Interviewer: The target is an aldehyde-activating protein from Gammaproteobacteria, possibly one domain of it, and here is its sequence: MNYSSTCSCGKVAIKISLPKNIEEYEPRACDCDFCMARSLSYLSDSNGQLKVYHSSELEPFKQGSEQASFWQCSSCHDLVVVTCEIDNHTKGAINARMFEKQYNLKPAVSVSPKTLAPEEKLNRWNTVWLKVEFCD
The starting binder is a nanobody, numbered sequentially from its first residue: EVQLVESGGGLVQAGGSLRLSCAASGFTGRVIAMTWYRQAPGKEREWVAAILGNGRTNYADSVKGRFTISRDNSKNTVYLQMNSLKPEDTAVYYCNVGEFSDSGTFLEYWGQGTQVTVSS

Predicted starting complex, target first:
């Protein structure tokens, strides 16, 4: 199933391919201070694919353990996607807010990835995150 | 040829209203957003409001509740209704259109701008 969205100002667009209906997913809310303060939750599926268009308008930054990159729009500052590099592939999760006004998403469930060792985090992300392609 | 024609700028007293228009034509791809930006002297251009291809509207915090963006689909024209204007709204306002071309390339077009001056 294919879905599309943009950031608030429209400069960054995304297309996501998911094996299930987007409303069947439970967004995952990280319980770290950064994610809680911004009410962030994420969608992913290891059998899905995410394409990010006009990605030169995204600004990356690190948070917490600095294993993942957070990408925000340089104009409206929406957080779009979080990514990491695993075995020369980009894997990631989309900010559920990208779709919350278009779909009736399930309530987010709390997760605590901060309790995992760095290697355990990478293994988890590899098994649950999307394949990500940045398109310009 | 893509063309963006802005109008509606001018001088207005604080607390007043203006309505900006941007007529857009010549697109060959899918329009994904029509957007207003503004730039005050000596400052960087900043995003103000957007209306997306699906009709959803979004606003910068500094204008939320005072400005309304809308679109006339029959004319491919976007409007910015600016109410309760403040001196800090003084700027050149630019229309911007983003589209995906038939090849999947994202293309962005800018108008020449229209001056808005809010006197105290």
């Amino acid at each position: 199933m294919n879905y599309s969205s943009t950031c608030s100002c429209g400069k960054v667009a995304i297309k996501i391919s998911l094996p299930k209906n987007i409303e069947e997913y439970e967004p995952r809310a990280c319980d770290c201070d950064f994610c809680m303060a911004r009410s962030l939750s994420y969608l992913s599926d290891s059998n899905g694919q995410l394409k990010v268009y006009h990605s030169s308008e995204l600004e990356p930054f690190k948070q917490g353990s600095e294993q993942a990159s957070f990408w925000q729009c340089s104009s409206c500052h929406d957080l779009v996607v979080v990514t990491c590099e695993i075995d020369n592939h980009t894997k990631g999760a989309i900010n559920a807010r990208m779709f919350e006004k278009q779909y009736n998403l399930k309530p987010a469930v709390s997760v605590s990835p901060k309790t995992l060792a760095p290697e355990e985090k990478l293994n988890r992300w590899n098994t649950v995150w999307l394949k990500v392609e940045f398109c310009d | 040829e893509v063309q963006l024609v802005e109008s509606g700028g001018g001088l207005v007293q604080a607390g007043g209203s203006l309505r900006l228009s941007c007529a857009a034509s010549g697109f060959t791809g899918r329009v994904i957003a029509m957007t207003w930006y503004r730039q005050a002297p000596g400052k960087e251009r900043e995003w103000v409001a957007a209306i997306l291809g699906n009709g959803r509207t979004n606003y910068a915090d500094s204008v939320k509740g005072r400005f309304t963006i809308s679109r006339d689909n029959s004319k491919n024209t976007v409007y910015l209704q600016m109410n309760s204007l403040k001196p800090e709204d003084t700027a050149v306002y630019y229309c911007n259109v983003g589209e995906f071309s038939d090849s999947g390339t994202f293309l962005e077009y800018w108008g020449q701008g229209t001056q808005v001056t809010v006197s105290s």
Every structure here is computed, and the effect of each substitution is inferred from how a structure prediction model rates the interface, not from a measurement.

Interviewer: The first mutant carries R30K, L52A and N54Q. How does it fare?

Designer: It is expected to be a weaker binder than the start, by a plain margin, so the start remains the running best. Before the change, L52 in CDR2 lightly touches the target's T6, S8, C9 and G10, and N54 grazes its Q102. R30, in CDR1, has no steady contact. Afterwards the model no longer places the binder with confidence. Alanine offers less greasy surface than leucine, which may matter, but the three substitutions can't be separated.

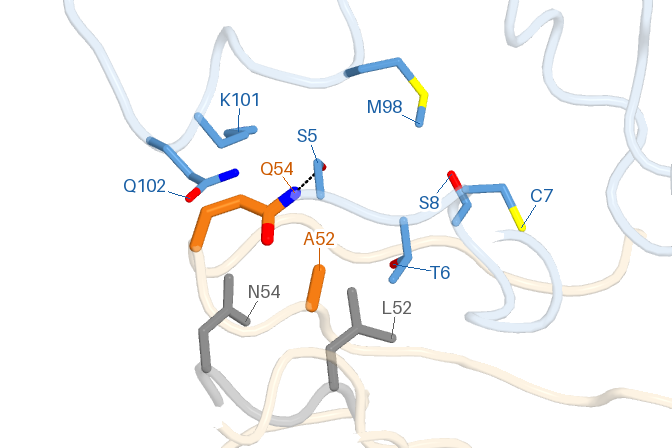
L52A and N54Q in the binder, old side chains gray and new ones orange, near target residues including T6, S8 and Q102 in blue. In every panel, a dashed line is a polar contact in that particular model; the description keeps to bonds found in a majority of the models.

Interviewer: Next, still on the starting design, come R30Y, R56Q and N58H.

Designer: This mutant comes out far ahead in the prediction and becomes the running best, with all three substitutions carried forward. In the start, the binder's R56, in CDR2, lies against the target's K101, positive beside positive. Q56 still packs there without the charge, probably a relief. H58, also in CDR2, gives up N58's hydrogen bond to the backbone of the target's S8, but packs on both S8 and K101. Y30 finds no steady contact, so its share is unclear.

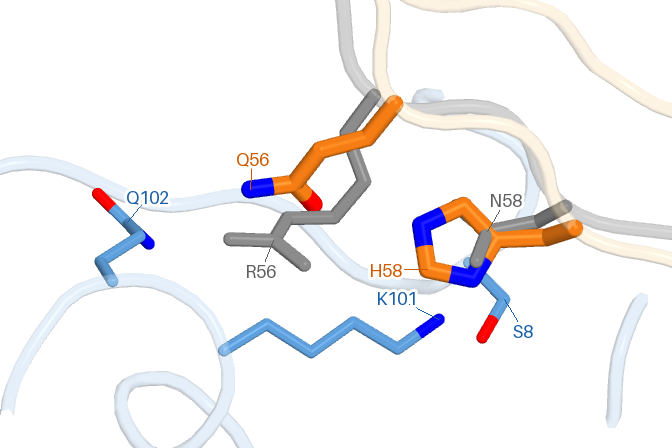
N58H and R56Q in the binder, near the target's S8, K101 and Q102.

Interviewer: Now Q56L and F106K go into the running best.

Designer: The pair is predicted to destabilize the complex badly, so neither is kept. Q56 packs on the target's K101, while F106, in CDR3, packs on its K11 and H54. With both replaced, no dependable placement emerges. K106 would bring a positive charge towards the target's K11, a likely source of repulsion, though L56 changes at the same time.

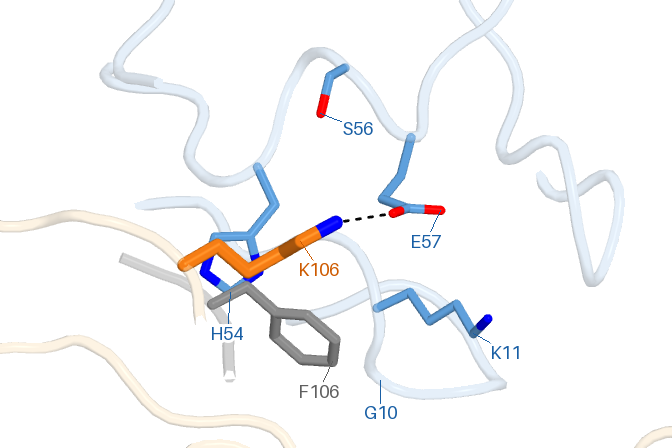
F106K in the binder, near target residues including K11 and H54.

Interviewer: What about I32L, A50G and F106R together?

Designer: This mutant scores far below the running best, which stands. I32, in CDR1, only grazes the target's T6 and G10; A50, in CDR2, packs on its C9; F106 covers K11 and H54. The model can't settle on a pose for the replacements. Arginine at 106 raises the same charge problem as lysine, and glycine at 50 has no side chain to fill the space by C9. Either could contribute.

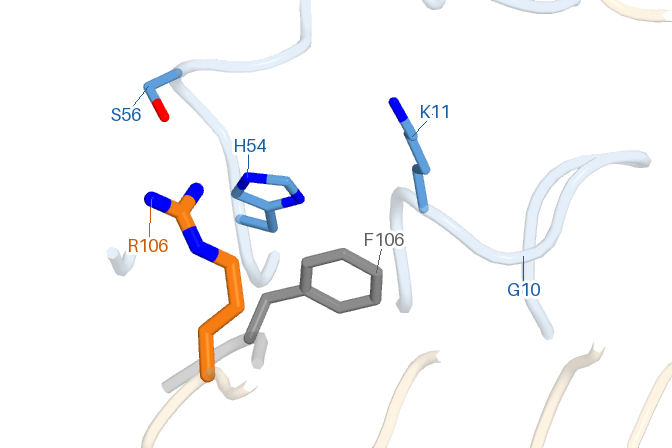
F106R in the binder, laid onto the earlier design's pose, near target residues including K11 and H54.

Interviewer: And two tryptophans in CDR3, F100W with G104W?

Designer: They are expected to hurt, and by a large margin, so both are dropped. F100 packs on the target's A13, Y53 and H54, and G104 lightly touches Y53. The mutant has no trustworthy pose. Tryptophan keeps the aromatic character at 100, so size is the likelier difficulty: two bulky rings arrive where a smaller ring and a bare glycine sat. Which one matters more is unknown.

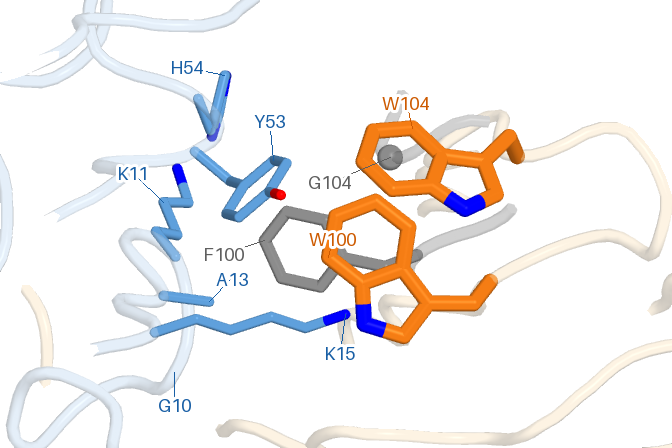
F100W and G104W in the binder, laid onto the earlier design's pose, near target residues including A13, Y53 and H54.

Interviewer: Then A50G, G104D and F106V.

Designer: The mutant falls far behind in the prediction, and the running best is unchanged. A50 loses its methyl group beside the target's C9, G104 gains a charged side chain near Y53, and V106 replaces the ring that packs on K11 and H54. The predicted placement becomes unreliable. Valine is greasy but small and not aromatic, so it probably covers less of that patch; the other two changes may add to the damage.

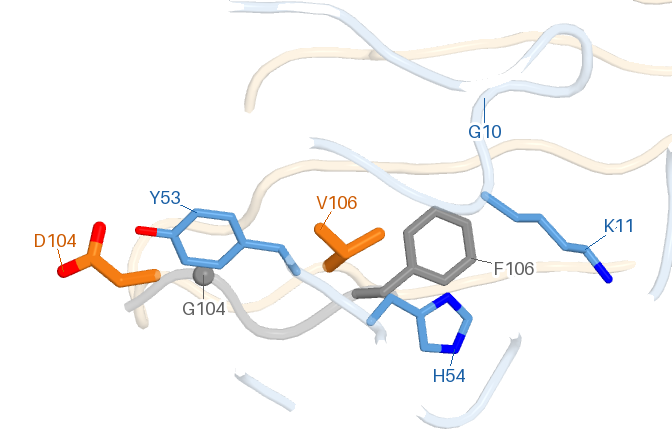
F106V and G104D in the binder, laid onto the earlier design's pose, near the target's K11, Y53 and H54.

Interviewer: How about A33I, A50L and H58G?

Designer: Much weaker binding is expected, and none of the three is kept. A33, in CDR1, grazes the target's C9 and G10, A50 packs on C9, and H58 packs on S8 and K101. The model loses confidence in the whole arrangement. Isoleucine and leucine add bulk where small alanines sit close to the target, while G58 removes a contact side chain. Crowding is a reasonable suspicion, not an isolated cause.

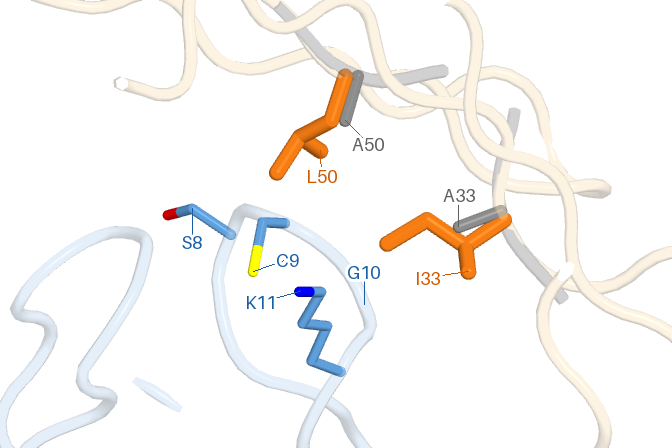
A50L and A33I in the binder, laid onto the earlier design's pose, near the target's S8, C9, G10 and K11.

Interviewer: Next are F100L, F106L and E108D, all in CDR3.

Designer: They are predicted to destabilize the complex severely, so the running best stays. Both phenylalanines pack on the target's H54, with F100 also reaching A13 and Y53 and F106 reaching K11. E108 forms a salt bridge with K11. None of this survives in a confident pose. Leucine is greasy but has no ring, and losing two rings at once may be too much; the shorter acid at 108 confuses the picture.

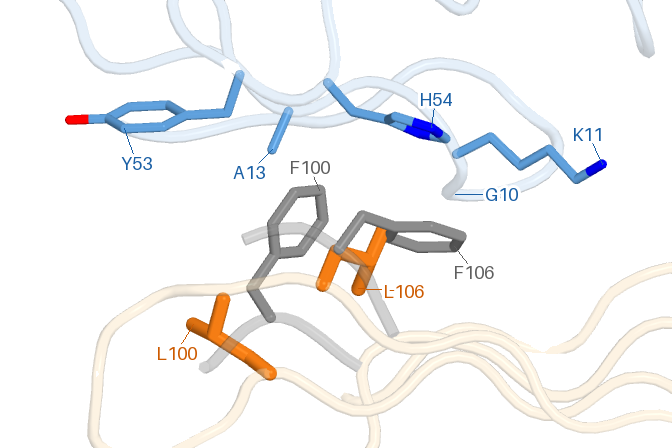
F100L and F106L in the binder, laid onto the earlier design's pose, near target residues including K11, Y53 and H54.

Interviewer: Suppose F100L is paired with H58N instead.

Designer: That one scores level with the running best, so it isn't adopted. L100 packs only on the target's Y53, losing A13 and H54. N58, however, hydrogen-bonds to the backbone of S8, packs on S8 and also hydrogen-bonds to K101. Elsewhere T35 gains a hydrogen bond to the backbone of C9, Y37 packs on K11 and W47 packs on S75. The gains may offset the lost packing.

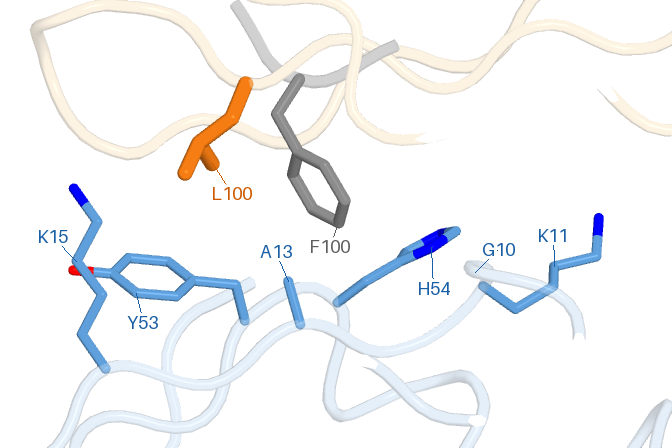
F100L in the binder, near target residues including A13, Y53 and H54.

Interviewer: And I32V, G104R and F106N?

Designer: A far weaker binder is expected, and the running best holds. I32 and G104 make only light contacts, with the target's T6 and G10 and with its Y53 respectively, whereas F106 packs on K11 and H54. The mutant yields no reliable pose. N106 swaps a greasy ring for a small polar group, a plausible loss, but R104 also adds bulk and charge, so I wouldn't blame one position.

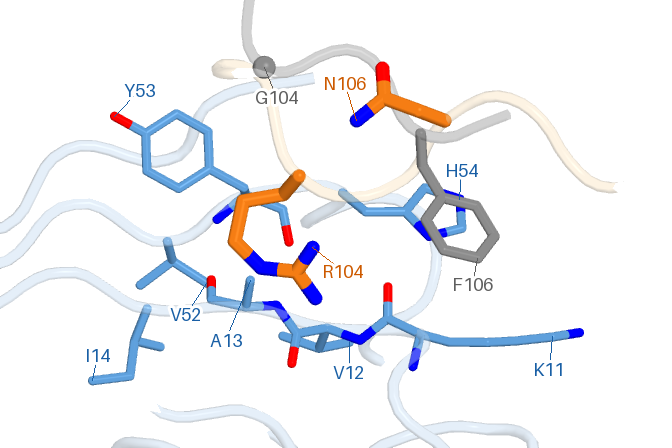
F106N and G104R in the binder, laid onto the earlier design's pose, near target residues including K11, Y53 and H54.

Interviewer: What do F100Y and E108D do together?

Designer: They put the mutant far behind in the prediction, and both are discarded. Yet Y100 looks good on paper: it keeps the packing on the target's A13, Y53 and H54 and adds hydrogen bonds to the backbone of K11 and A13. D108, by contrast, only grazes K11, where E108 held a salt bridge. Aspartate is one carbon shorter, so weaker reach is a likely contributor, though the contacts don't fully explain so large a drop.

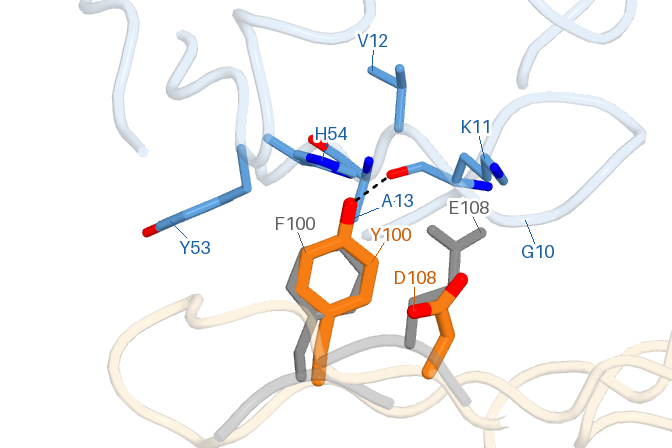
F100Y and E108D in the binder, near target residues including K11, A13, Y53 and H54.

Interviewer: Now H58K with F106Y.

Designer: This mutant is expected to bind far more weakly, and the running best remains. H58 packs on the target's S8 and K101, and F106 on K11 and H54; after the change, neither has a dependable position. K58 would set a positive charge near K101, which probably repels it. What Y106 does on its own can't be read from this pair.

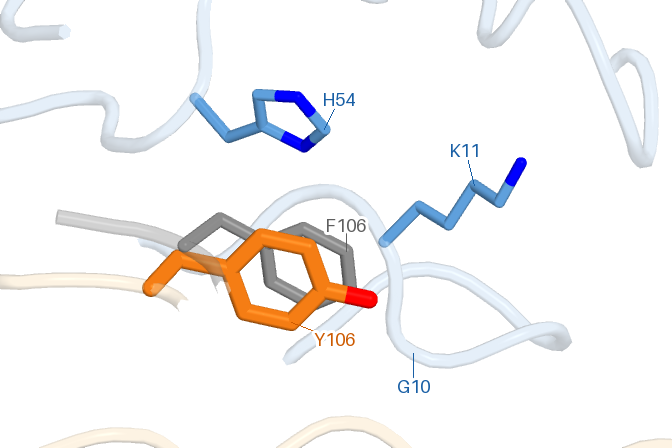
F106Y in the binder, laid onto the earlier design's pose, near the target's G10, K11 and H54.

Interviewer: F106Y again, this time with H58N and G98N.

Designer: It comes out ahead, plainly though not hugely, and all three substitutions join the running best. Y106 hydrogen-bonds to the backbone of the target's G10 and packs on A13, Y53 and H54, while its own backbone hydrogen-bonds to H54. N58 regains the bond to the backbone of S8, and N98 lightly touches G10, K11 and H54. T35 bonds to the backbone of C9, Y37 packs on K11 and W47 reaches S75, though F100 loses H54. Tyrosine's mix of ring and hydroxyl seems to suit this patch, but the credit is shared.

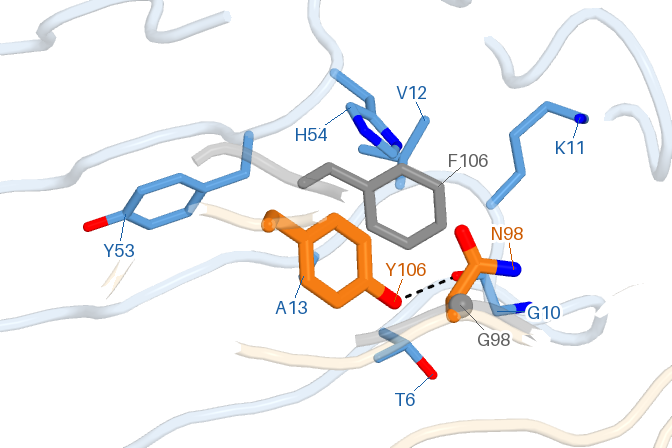
F106Y and G98N in the binder, the old binder laid onto the new pose, near target residues including G10, A13, Y53 and H54.

Interviewer: From there, Q56E, N58Y and Y106D.

Designer: The trio is predicted to be strongly destabilizing, so nothing carries over. Q56 packs on the target's K101, N58 bonds to the backbone of S8, and Y106 anchors around G10, A13, Y53 and H54. All of that goes when the pose becomes uncertain. E56 should suit a lysine by charge, yet it doesn't rescue the mutant. The loss of the ring at 106 is a likely part of the trouble.

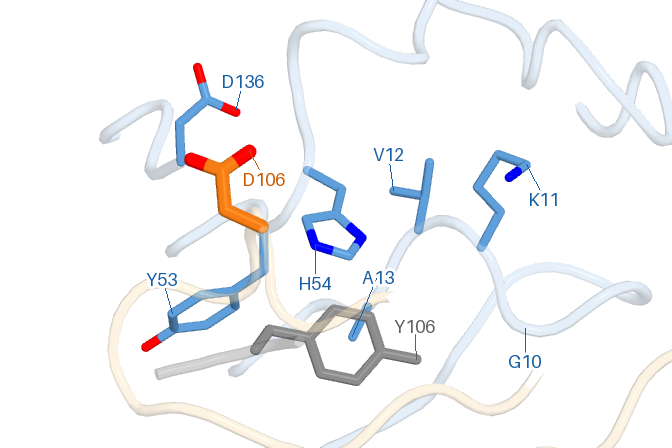
Y106D in the binder, laid onto the earlier design's pose, near target residues including G10, A13, Y53 and H54.

Interviewer: L107R and E108D, then?

Designer: Again the mutant scores far below the running best, which is kept. Here D108 does hold its salt bridge with the target's K11, so that contact alone can't secure the complex. R107 loses L107's light touch on H54. Further off, F100 no longer packs on A13 or K15, and Y37 shifts from K11 to S75, while N58 gains a hydrogen bond to K101. The reduced packing of F100 may be what costs most.

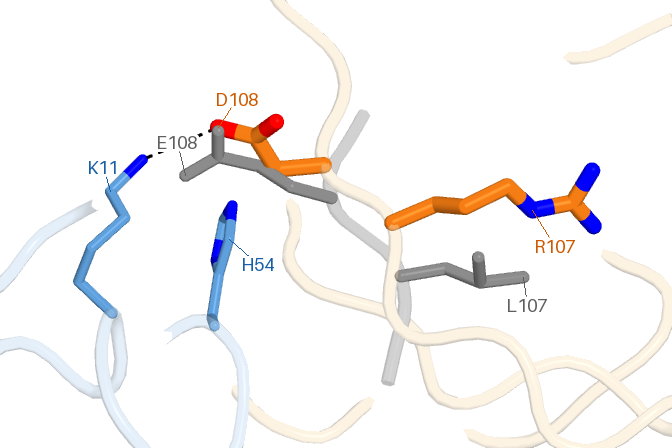
E108D and L107R in the binder, near the target's K11 and H54.

Interviewer: Two quieter ones: I32V and L52V.

Designer: They are expected to help, by a plain margin, and both enter the running best. V32 still grazes the target's T6. V52 lightly touches T6, C7, S8, C9 and G10, a slightly wider spread than L52 had. Valine keeps the greasy character in a smaller side chain, which may fit better, but such light contacts don't really account for the gain.

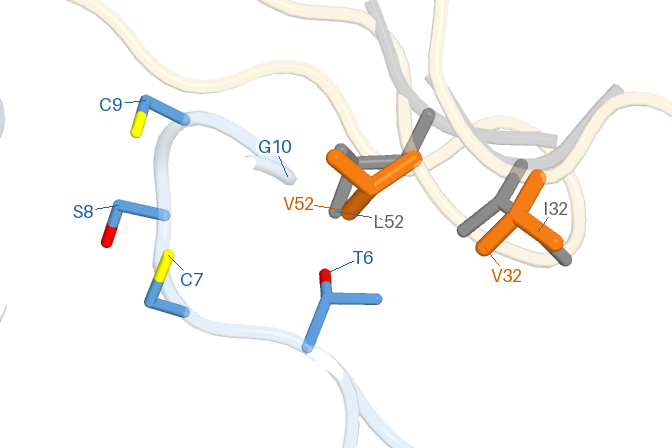
L52V and I32V in the binder, near the target's T6, C7, S8, C9 and G10.

Interviewer: And F100D with L107F?

Designer: A much weaker binder is predicted, so neither is adopted. D100 gains a salt bridge with the target's K15 but gives up F100's packing on A13 and Y53. F107 touches H54 as lightly as L107 did. The new charge pair probably doesn't repay the lost greasy contact, although L107F could also play a part.

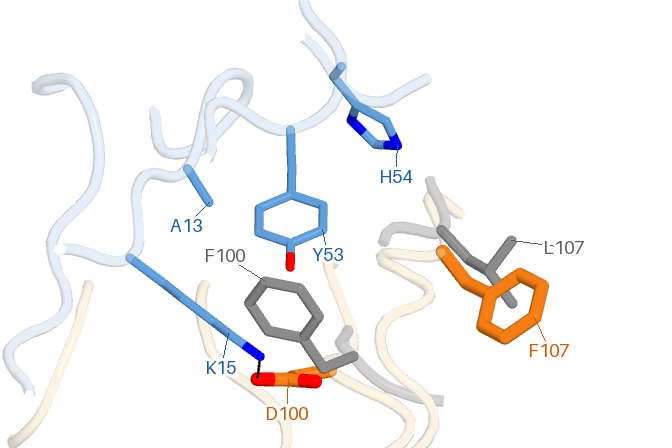
F100D and L107F in the binder, near the target's A13, K15, Y53 and H54.

Interviewer: So which design finishes on top?

Designer: The one with I32V and L52V, which also carries R30Y, R56Q, G98N and F106Y, with N58 back as it began. It is predicted to be a far stronger binder than the start.
Final sequence: EVQLVESGGGLVQAGGSLRLSCAASGFTGYVVAMTWYRQAPGKEREWVAAIVGNGQTNYADSVKGRFTISRDNSKNTVYLQMNSLKPEDTAVYYCNVNEFSDSGTYLEYWGQGTQVTVSS

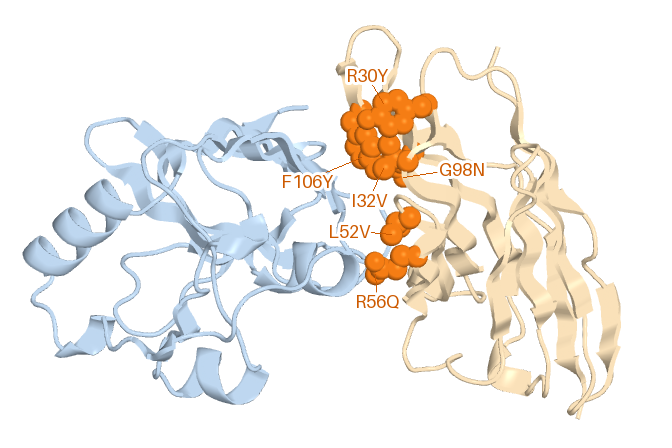
The whole final complex, target pale blue and binder pale orange, with side chains that differ from the start as orange spheres.

Interviewer: What does this target want from a binder?

Designer: The predictions favor an aromatic residue at 106, against the target's A13, Y53 and H54. Tyrosine does best there, though it fails beside H58K; lysine, arginine, valine, leucine, asparagine and aspartate all sit in failing mutants. At 100, keep phenylalanine: leucine holds level once, alongside H58N, while tryptophan, tyrosine and aspartate appear only in losing combinations.

At 58, asparagine suits the backbone of the target's S8, and histidine is workable. At 56, uncharged glutamine suits K101 better than arginine seems to. Keep A50 small but not bare beside C9, and keep E108 facing K11, since aspartate never appears in a winner. Valine at 32 and 52 looks favorable as a pair.

Avoid extra positive charge near K11 and K101, and be wary of filling G104. Because substitutions always arrive in groups, these are leanings, not isolated effects, and whether any of these designs really binds is unknown.